# An antibody Fv against a DUF2493 domain protein

The starting design is an antibody Fv whose heavy chain (HC) and light chain (LC) sit against a helix and neighbouring strands of a DUF2493 domain-containing protein from Pseudomonadota.

Target: MTRVLVTGGRGYGELNADAPLARRGEMRIRVYREVGALRATLDALHAEAPIACIIQGSAPGADRHARDWSAMRGVELLDYPADWHRHGRAAGPLRNARMIAEGQPDLVLAFPGGRGTADCVRKAEAAGIRVVRIGGE

Starting design: VH: EVKLDETGGGLVQPGRPMKLSCVASGFSFLWRVINWVRQSPEKGLEWVAQIGLAFNGGETYYSDSVKGRFTISRDDSKSSVYLQMNNLRAEDMGIYYCTSVLVFTFYWGQGTLVTVSA VL: DVVMTQTPLSLPVSLGDQASISCRSSQSLLGSAAARRLHWYLQKPGQSPKLLIYKASDRASGVPDRFSGSGSGTDFTLKISRVEAEDLGVYFCSQDGLHSMTFGGGTKLEIK

A model of the two together, with the target as the first chain:
Amino acid sequence: MTRVLVTGGRGYGELNADAPLARRGEMRIRVYREVGALRATLDALHAEAPIACIIQGSAPGADRHARDWSAMRGVELLDYPADWHRHGRAAGPLRNARMIAEGQPDLVLAFPGGRGTADCVRKAEAAGIRVVRIGGE
Amino acid sequence: EVKLDETGGGLVQPGRPMKLSCVASGFSFLWRVINWVRQSPEKGLEWVAQIGLAFNGGETYYSDSVKGRFTISRDDSKSSVYLQMNNLRAEDMGIYYCTSVLVFTFYWGQGTLVTVSA
Amino acid sequence: DVVMTQTPLSLPVSLGDQASISCRSSQSLLGSAAARRLHWYLQKPGQSPKLLIYKASDRASGVPDRFSGSGSGTDFTLKISRVEAEDLGVYFCSQDGLHSMTFGGGTKLEIK
């Protein structure tokens, strides 16, 4: 049974509610594709190496879709929300460190994202945890 | 039904090249990191080379003892991994295994013997 | 570079004995991360290595419960509570790096 950390952008698989109406069609296509890719990736991994738990940071985007997947498949969820009130700008990086130290992932799935995703990937690799980069460069 | 089959071993003179192949069947090659590991009576099990996931660009890594002489490569369309060994030395002699790793699912082939003798 | 030191190199036993094999890393890896990277294999004559224990203590599928693993940090132990004839062979520990593997020198479990 494999402990899997999912990281990725806060916009991954999310509609931007502030976007102009003219762009909502293409956003829906993107969202459908991204959610489909995340679910297919987790399903394929689960078939090869049964997932014991999903570790994620309680954010929108990749985190939310990983939470939804865990619920659909009956897989345990470990939830690591950042405490922005207490730690400010350090909350994300501190939460990422806790996911590694406390969650003890065996594998990280990194979906396209920004600086927070890159920080999580860097910490995972520094801890000797393999990262699979999905759809990245 | 999972299988890894190494081929290409045999007798080779020092300084000459040899190419090993490893063909996988019965599992998804996409999720797997592949290693070559060799075994000799003198040194036991010794890691040789690794090729990473195609997802991550297929990065390659080598032990210091083979760096610059050996090249690992993969062809995912053929479910195959190769080890090109150049300028072979007596210390390269042994049984070469390919291994396939997805987290805690480890597969090993049966090995192919490489004999380096003048 | 990590060096894995196994002791003993040879372990003669009688059937039914308890056996204990030690594996020690030259470098301390951080806590539970070290244990998650440490595995034990059994190699019988003429065969490739087969996984016994992963993550220092978890038995691979089909491995009898007379095999147990423990340890953390730099020190790891494999125990066999009652040795059977099918348990004879060479035992290896390994520690997986992100991009490499490191093996212990092996322990031959053999009949007195």
């Amino acid at each position: 049974m494999t402990r899997v950390l999912v990281t990725g952008g806060r916009g991954y698989g999310e509609l931007n509610a502030d976007a102009p109406l003219a762009r909502r069609g293409e956003m829906r296509i993107r969202v459908y594709r991204e959610v489909g890719a995340l679910r297919a990736t987790l399903d394929a991994l689960h078939a090869e190496a049964p997932i014991a738990c999903i570790i994620q940071g309680s954010a929108p985007g990749a985190d939310r879709h990983a939470r939804d997947w865990s619920a659909m498949r009956g897989v345990e969820l470990l939830d690591y929300p950042a405490d922005w009130h207490r730690h400010g700008r350090a909350a994300g990086p501190l939460r990422n460190a806790r996911m590694i130290a406390e969650g003890q992932p065996d594998l990280v799935l990194a979906f396209p994202g920004g600086r927070g995703t890159a920080d999580c990937v860097r910490k995972a690799e520094a801890a000797g945890i393999r990262v699979v980069r999905i759809g990245g460069e | 039904e999972v299988k890894l089959d190494e081929t290409g071993g045999g007798l080779v003179q020092p300084g000459r090249p040899m190419k090993l192949s490893c063909v996988a069947s019965g599992f998804s090659f996409l999720w797997r990191v592949i290693n070559w590991v060799r075994q000799s009576p003198e040194k036991g099990l010794e890691w040789v080379a690794q090729i990473g996931l195609a997802f991550n660009g297929g990065e390659t890594y080598y032990s210091d003892s083979v760096k610059g002489r050996f090249t690992i490569s993969r062809d995912d369309s053929k479910s195959s991994v190769y080890l090109q060994m150049n300028n072979l030395r007596a210390e390269d002699m042994g049984i070469y295994y390919c291994t396939s790793v997805l987290v805690f699912t480890f597969y090993w082939g049966q090995g192919t013997l490489v004999t380096v003798s003048a | 570079d990590v060096v894995m030191t196994q002791t003993p190199l040879s372990l003669p036993v009688s059937l039914g004995d308890q056996a204990s094999i030690s594996c020690r890393s030259s470098q301390s890896l951080l806590g539970s991360a070290a244990a998650r990277r440490l595995h034990w294999y059994l190699q019988k004559p003429g065969q490739s290595p087969k996984l016994l224990i992963y993550k220092a203590s978890d038995r691979a599928s089909g491995v009898p419960d007379r095999f147990s693993g423990s340890g953390s940090g730099t020190d790891f132990t494999l125990k066999i509570s009652r040795v059977e004839a099918e348990d004879l062979g060479v035992y290896f520990c390994s520690q997986d790096g992100l991009h490499s593997m490191t093996f212990g020198g092996g322990t031959k479990l053999e009949i007195k």

Numbering is sequential along each chain, without an antibody scheme. All structures and outcomes come from computational prediction, not from experiment.

On the target's helix, HC Ser28, Arg32 and Leu102 surround Glu48, while HC Trp31 reaches from Thr41 and Leu45 across to Val132. HC Val33, Leu53, Phe55 and Asn56 line the target strand running from Arg130 to Ile134, and LC Leu98 meets its first residue. Each mutant is compared with the parent, the best design so far.

## The strand and the helix

Q: In which direction does HC N56W move binding?

A: Sharply downward, by prediction. HC Asn56 hydrogen-bonds to the backbone of target Val131 and Arg133, and a bulky indole probably cannot replace that compact amide. The mutant cannot be placed reliably, so its contacts are unknown.

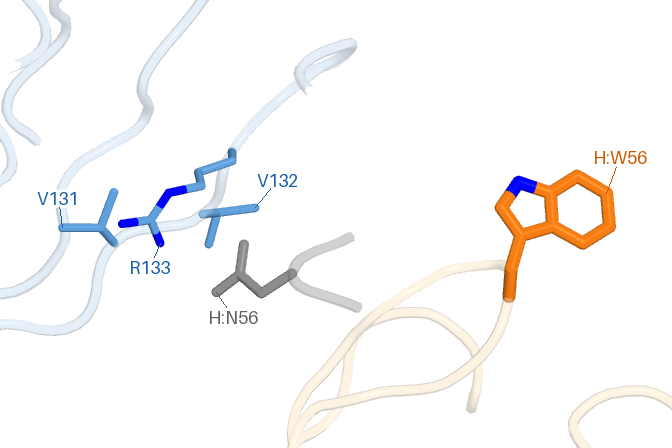
HC N56W laid onto the parent's pose, with the old side chain gray, the new one orange, and target Val131, Val132 and Arg133 blue. Dashes in these pictures mark polar contacts in a single prediction; the discussion ignores those that don't recur across predictions.

Q: Would HC T105K bind more weakly than the parent, or more strongly?

A: More strongly, the prediction says. Threonine has no stable target contact, whereas the longer lysine hydrogen-bonds to the backbone of target Glu48, a plausible source of the gain. HC Asn56 also gains packing against target Arg133, while HC Ser28 loses its packing against Glu48. The substitution is kept.

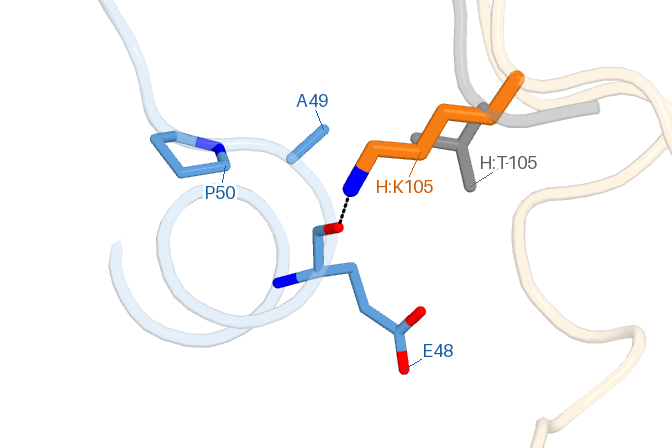
HC T105K with target Glu48, Ala49 and Pro50.

Q: How would you describe the impact of HC G52D?

A: Positive, as modelled. Glycine makes no lasting contact, and aspartate only grazes target Arg130. Their opposite charges may help, but so slight a contact explains little. HC Asn56 loses its packing against target Arg133. The aspartate is carried forward.

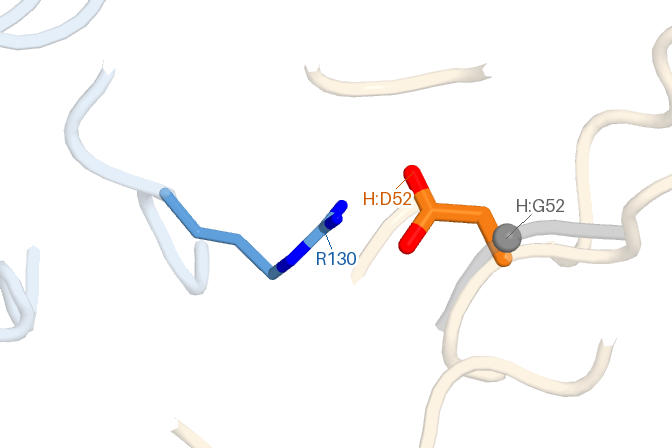
HC G52D with target Arg130.

Q: Is HC R32Y likely to reinforce the interaction?

A: Yes, it is predicted to. The salt bridge to target Glu48 gives way to a hydrogen bond plus packing, suggesting that a ring with a polar tip suits this glutamate better. HC Ser28 gains a backbone hydrogen bond to Glu48 and HC Lys105 settles against target Ala49, while LC Arg36 loses a hydrogen bond to target Gln104. The tyrosine joins the parent.

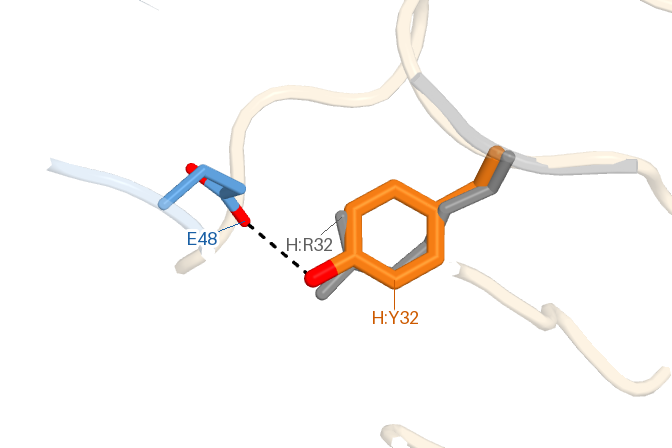
HC R32Y with target Glu48.

## Around the rim

Q: Which way does HC L53T shift binding?

A: Neither way, as computed. Threonine gives up leucine's contact with target Val132, and HC Trp31 loses touch with that valine too. Both contacts appear dispensable here. The parent stays.

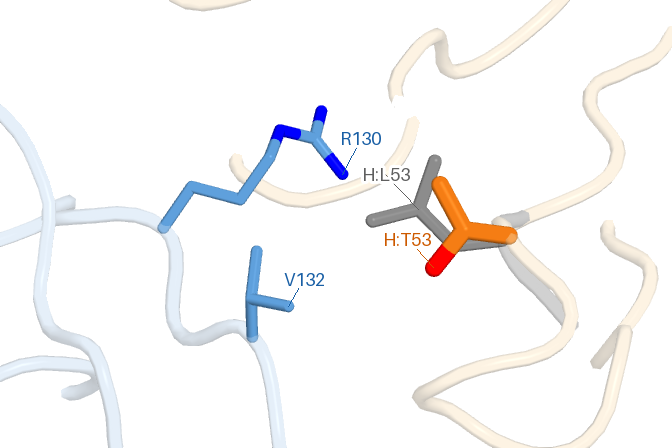
HC L53T with target Arg130 and Val132.

Q: Is HC S28N a weaker binder than the parent, or a stronger one?

A: Probably neither: the predictions are roughly equal. Both residues rest against target Glu48 and hydrogen-bond to it through their backbone, which need not depend on the side chain. Serine stays.

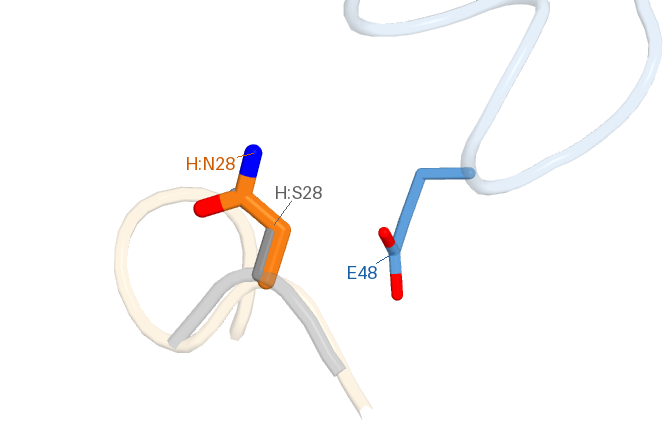
HC S28N with target Glu48.

Q: What impact does LC A35K have?

A: A negligible one is predicted. Neither alanine nor lysine holds a target contact, so the added charge seems to find no partner. It is not kept.

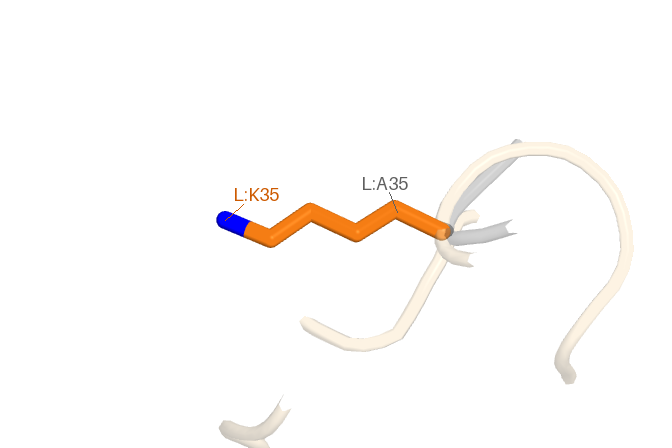
LC A35K, with no target residue near enough to draw.

Q: Should LC K55R reinforce the interaction?

A: No, modelled binding stays much as it is. Lysine only brushes target Asp106, and arginine forms a salt bridge with it. The cost of pulling water from the charges may offset the new pairing. Lysine remains.

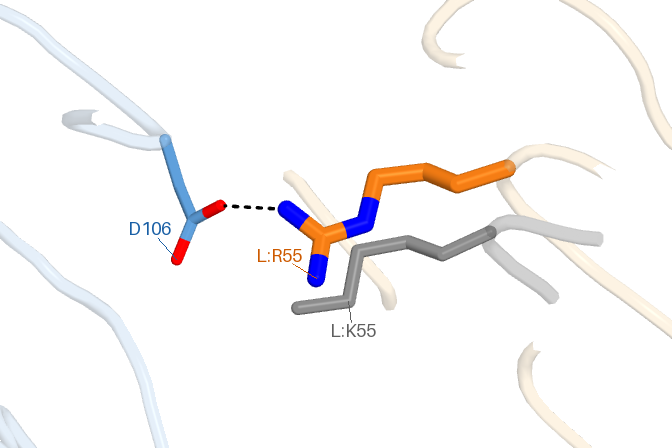
LC K55R with target Asp106.

## Along the strand and across the helix

Q: In which direction does HC F55Y move binding?

A: No shift is predicted. Both rings lie against target Val132 and Ile134, and the hydroxyl appears to add nothing. Phenylalanine stays.

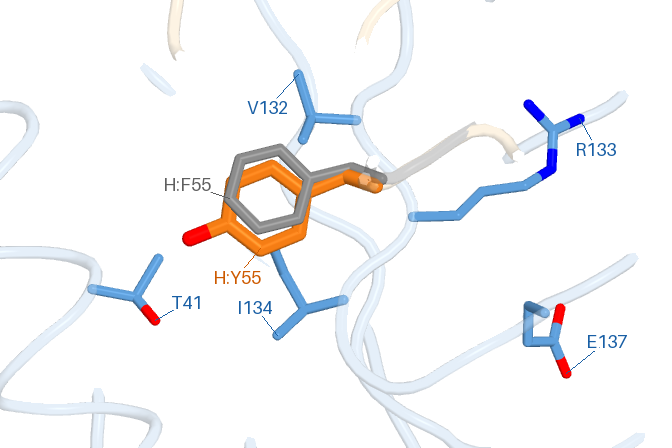
HC F55Y with target Thr41, Val132, Arg133, Ile134 and Glu137.

Q: Would HC Y32M bind more weakly or more strongly?

A: Far more weakly, by prediction. Methionine keeps neither tyrosine's hydrogen bond nor its packing with target Glu48. Nearby, HC Leu102, Val103 and Lys105 lose packing against target Leu45, Asp106 and Ala49, respectively. Hydrogen bonds from HC Lys105 to the Glu48 backbone and from LC Arg36 to target Gln104 return without compensating. The position seems to need a hydrogen-bond donor, which both arginine and tyrosine supply.

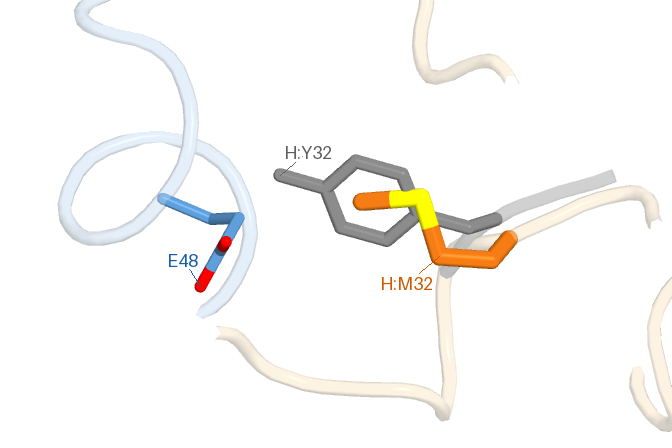
HC Y32M with target Glu48.

Q: How would you describe the impact of HC V33F?

A: Negative, as computed. Phenylalanine lies against target Arg130 as valine does, while HC Trp31 loses target Val132. That loss is tolerated with HC L53T, so the contacts leave the result unexplained. The ring may simply be too large.

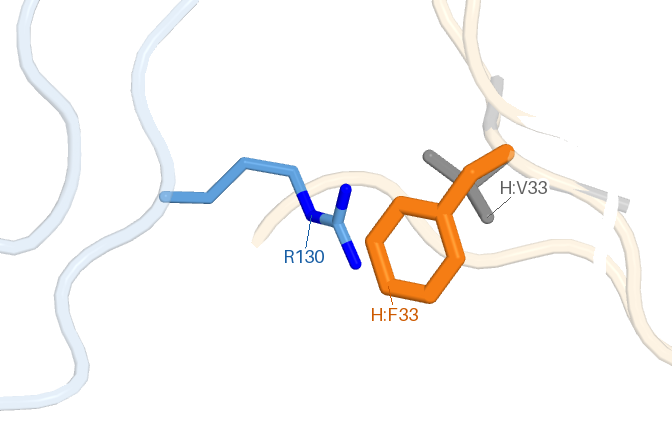
HC V33F with target Arg130.

Q: Is LC R36P likely to reinforce the interaction?

A: No, it is expected to leave binding about the same. Proline drops arginine's packing against target Ile129, and HC Trp31 again parts from target Val132. Neither contact seems to carry much weight. Arginine is retained.

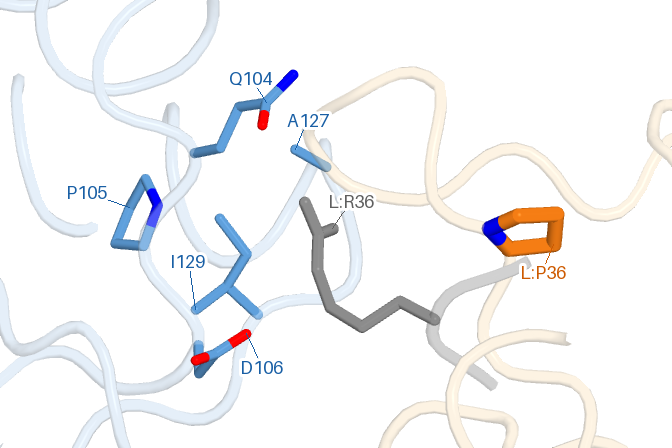
LC R36P with target Gln104, Pro105, Asp106, Ala127 and Ile129.

Q: Which way does HC L53M shift binding?

A: Predicted binding holds level. Methionine takes over leucine's contact with target Val132, an unsurprising exchange at a position that also accepts threonine. Leucine stays.

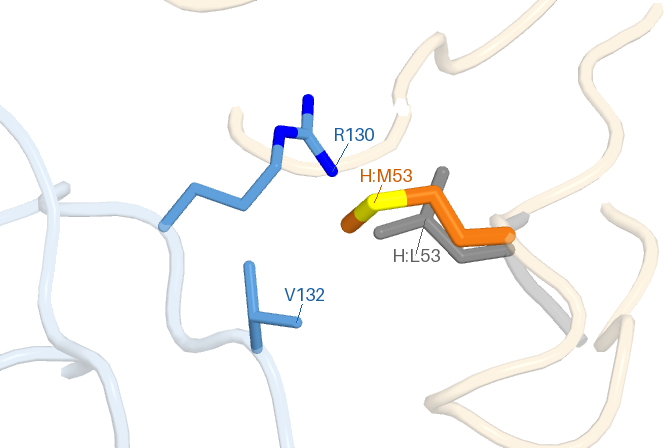
HC L53M with target Arg130 and Val132.

Q: Is HC L102R a weaker binder than the parent, or a stronger one?

A: Much weaker, as modelled. Leucine nestles among target Leu45, Glu48 and Ala49, but arginine contacts only Glu48. HC Ser28 also loses its hydrogen bond and packing with Glu48, and HC Trp31 loses target Ala44. Despite the nearby glutamate, this largely nonpolar patch probably cannot house a long, charged side chain.

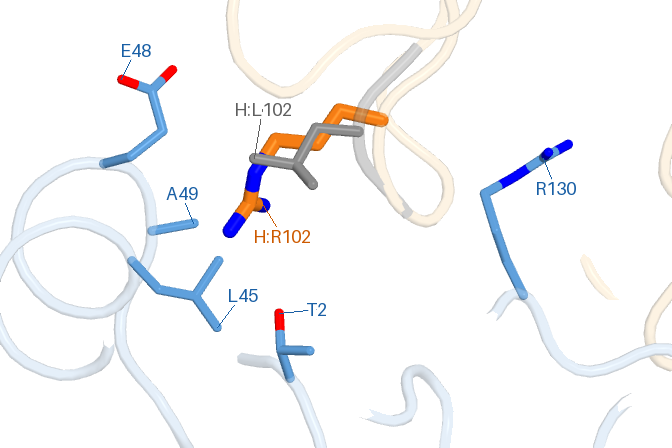
HC L102R with target Thr2, Leu45, Glu48, Ala49 and Arg130.

## The CDR-H2 loop

Q: What impact does HC A54G have?

A: Next to none, by prediction. Neither residue engages the target consistently, and any added flexibility seems not to matter. Alanine remains.

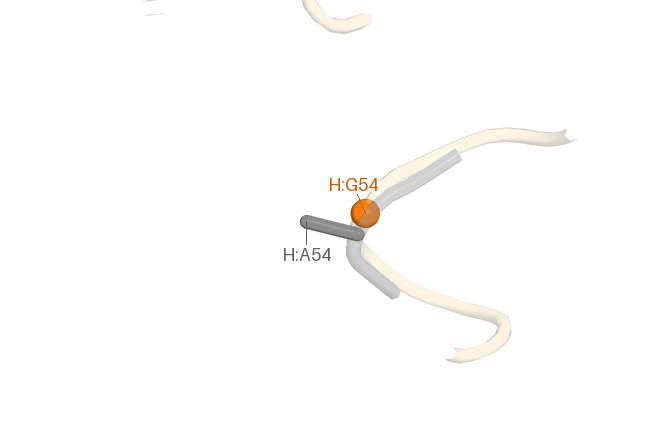
HC A54G, with no target residue close enough to show.

Q: Should HC F55W reinforce the interaction?

A: No, computed binding is about unchanged. Tryptophan covers target Val132 and Ile134 as phenylalanine does, while HC Trp31 loses Val132. The larger ring is tolerated but not adopted.

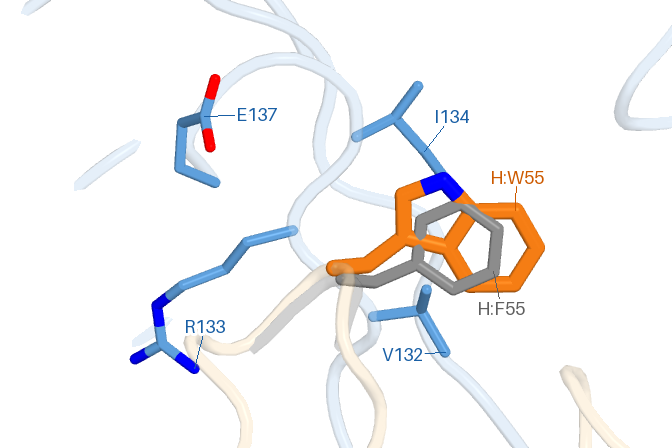
HC F55W with target Val132, Arg133, Ile134 and Glu137.

Q: In which direction does HC F55L move binding?

A: Downward: predicted binding deteriorates. Leucine keeps target Val132 but no longer reaches Ile134. HC Asn56 gains packing against Val132 as HC Trp31 loses it. All three aromatic residues span both target side chains, which suggests that this reach matters.

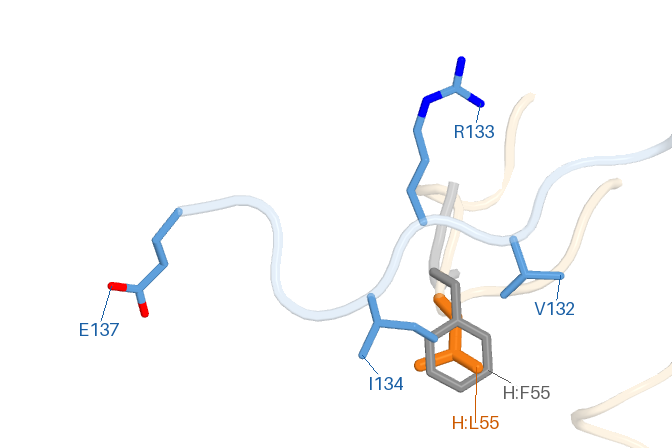
HC F55L with target Val132, Arg133, Ile134 and Glu137.

## The whole interface

The best design is HC R32Y+G52D+T105K, with LC unchanged. It is predicted to bind far better than the start, through a confidently modelled interface.

Final design: VH: EVKLDETGGGLVQPGRPMKLSCVASGFSFLWYVINWVRQSPEKGLEWVAQIDLAFNGGETYYSDSVKGRFTISRDDSKSSVYLQMNNLRAEDMGIYYCTSVLVFKFYWGQGTLVTVSA VL: DVVMTQTPLSLPVSLGDQASISCRSSQSLLGSAAARRLHWYLQKPGQSPKLLIYKASDRASGVPDRFSGSGSGTDFTLKISRVEAEDLGVYFCSQDGLHSMTFGGGTKLEIK

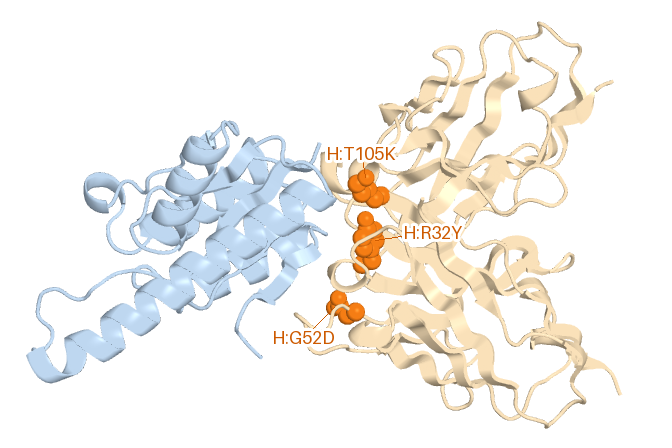
The final complex, with the target pale blue, the binder pale orange and the side chains of HC R32Y+G52D+T105K as orange spheres.

The predictions favor a binder that grips both the helix around target Glu48 and the strand around target Val132. At the helix, they favor nonpolar leucine at HC 102, tyrosine at HC 32 for packing and hydrogen bonding together, and the reach of lysine at HC 105. At the strand, they favor asparagine at HC 56 to pair with the backbone, an aromatic ring at HC 55, compact valine at HC 33 and aspartate at HC 52.

The substitutions to avoid are large rings at HC 33 or 56, arginine at HC 102, methionine at HC 32 and leucine at HC 55. Those tried at HC 28, 53 and 54 and at LC 35, 36 and 55 make little predicted difference, even when one adds a salt bridge.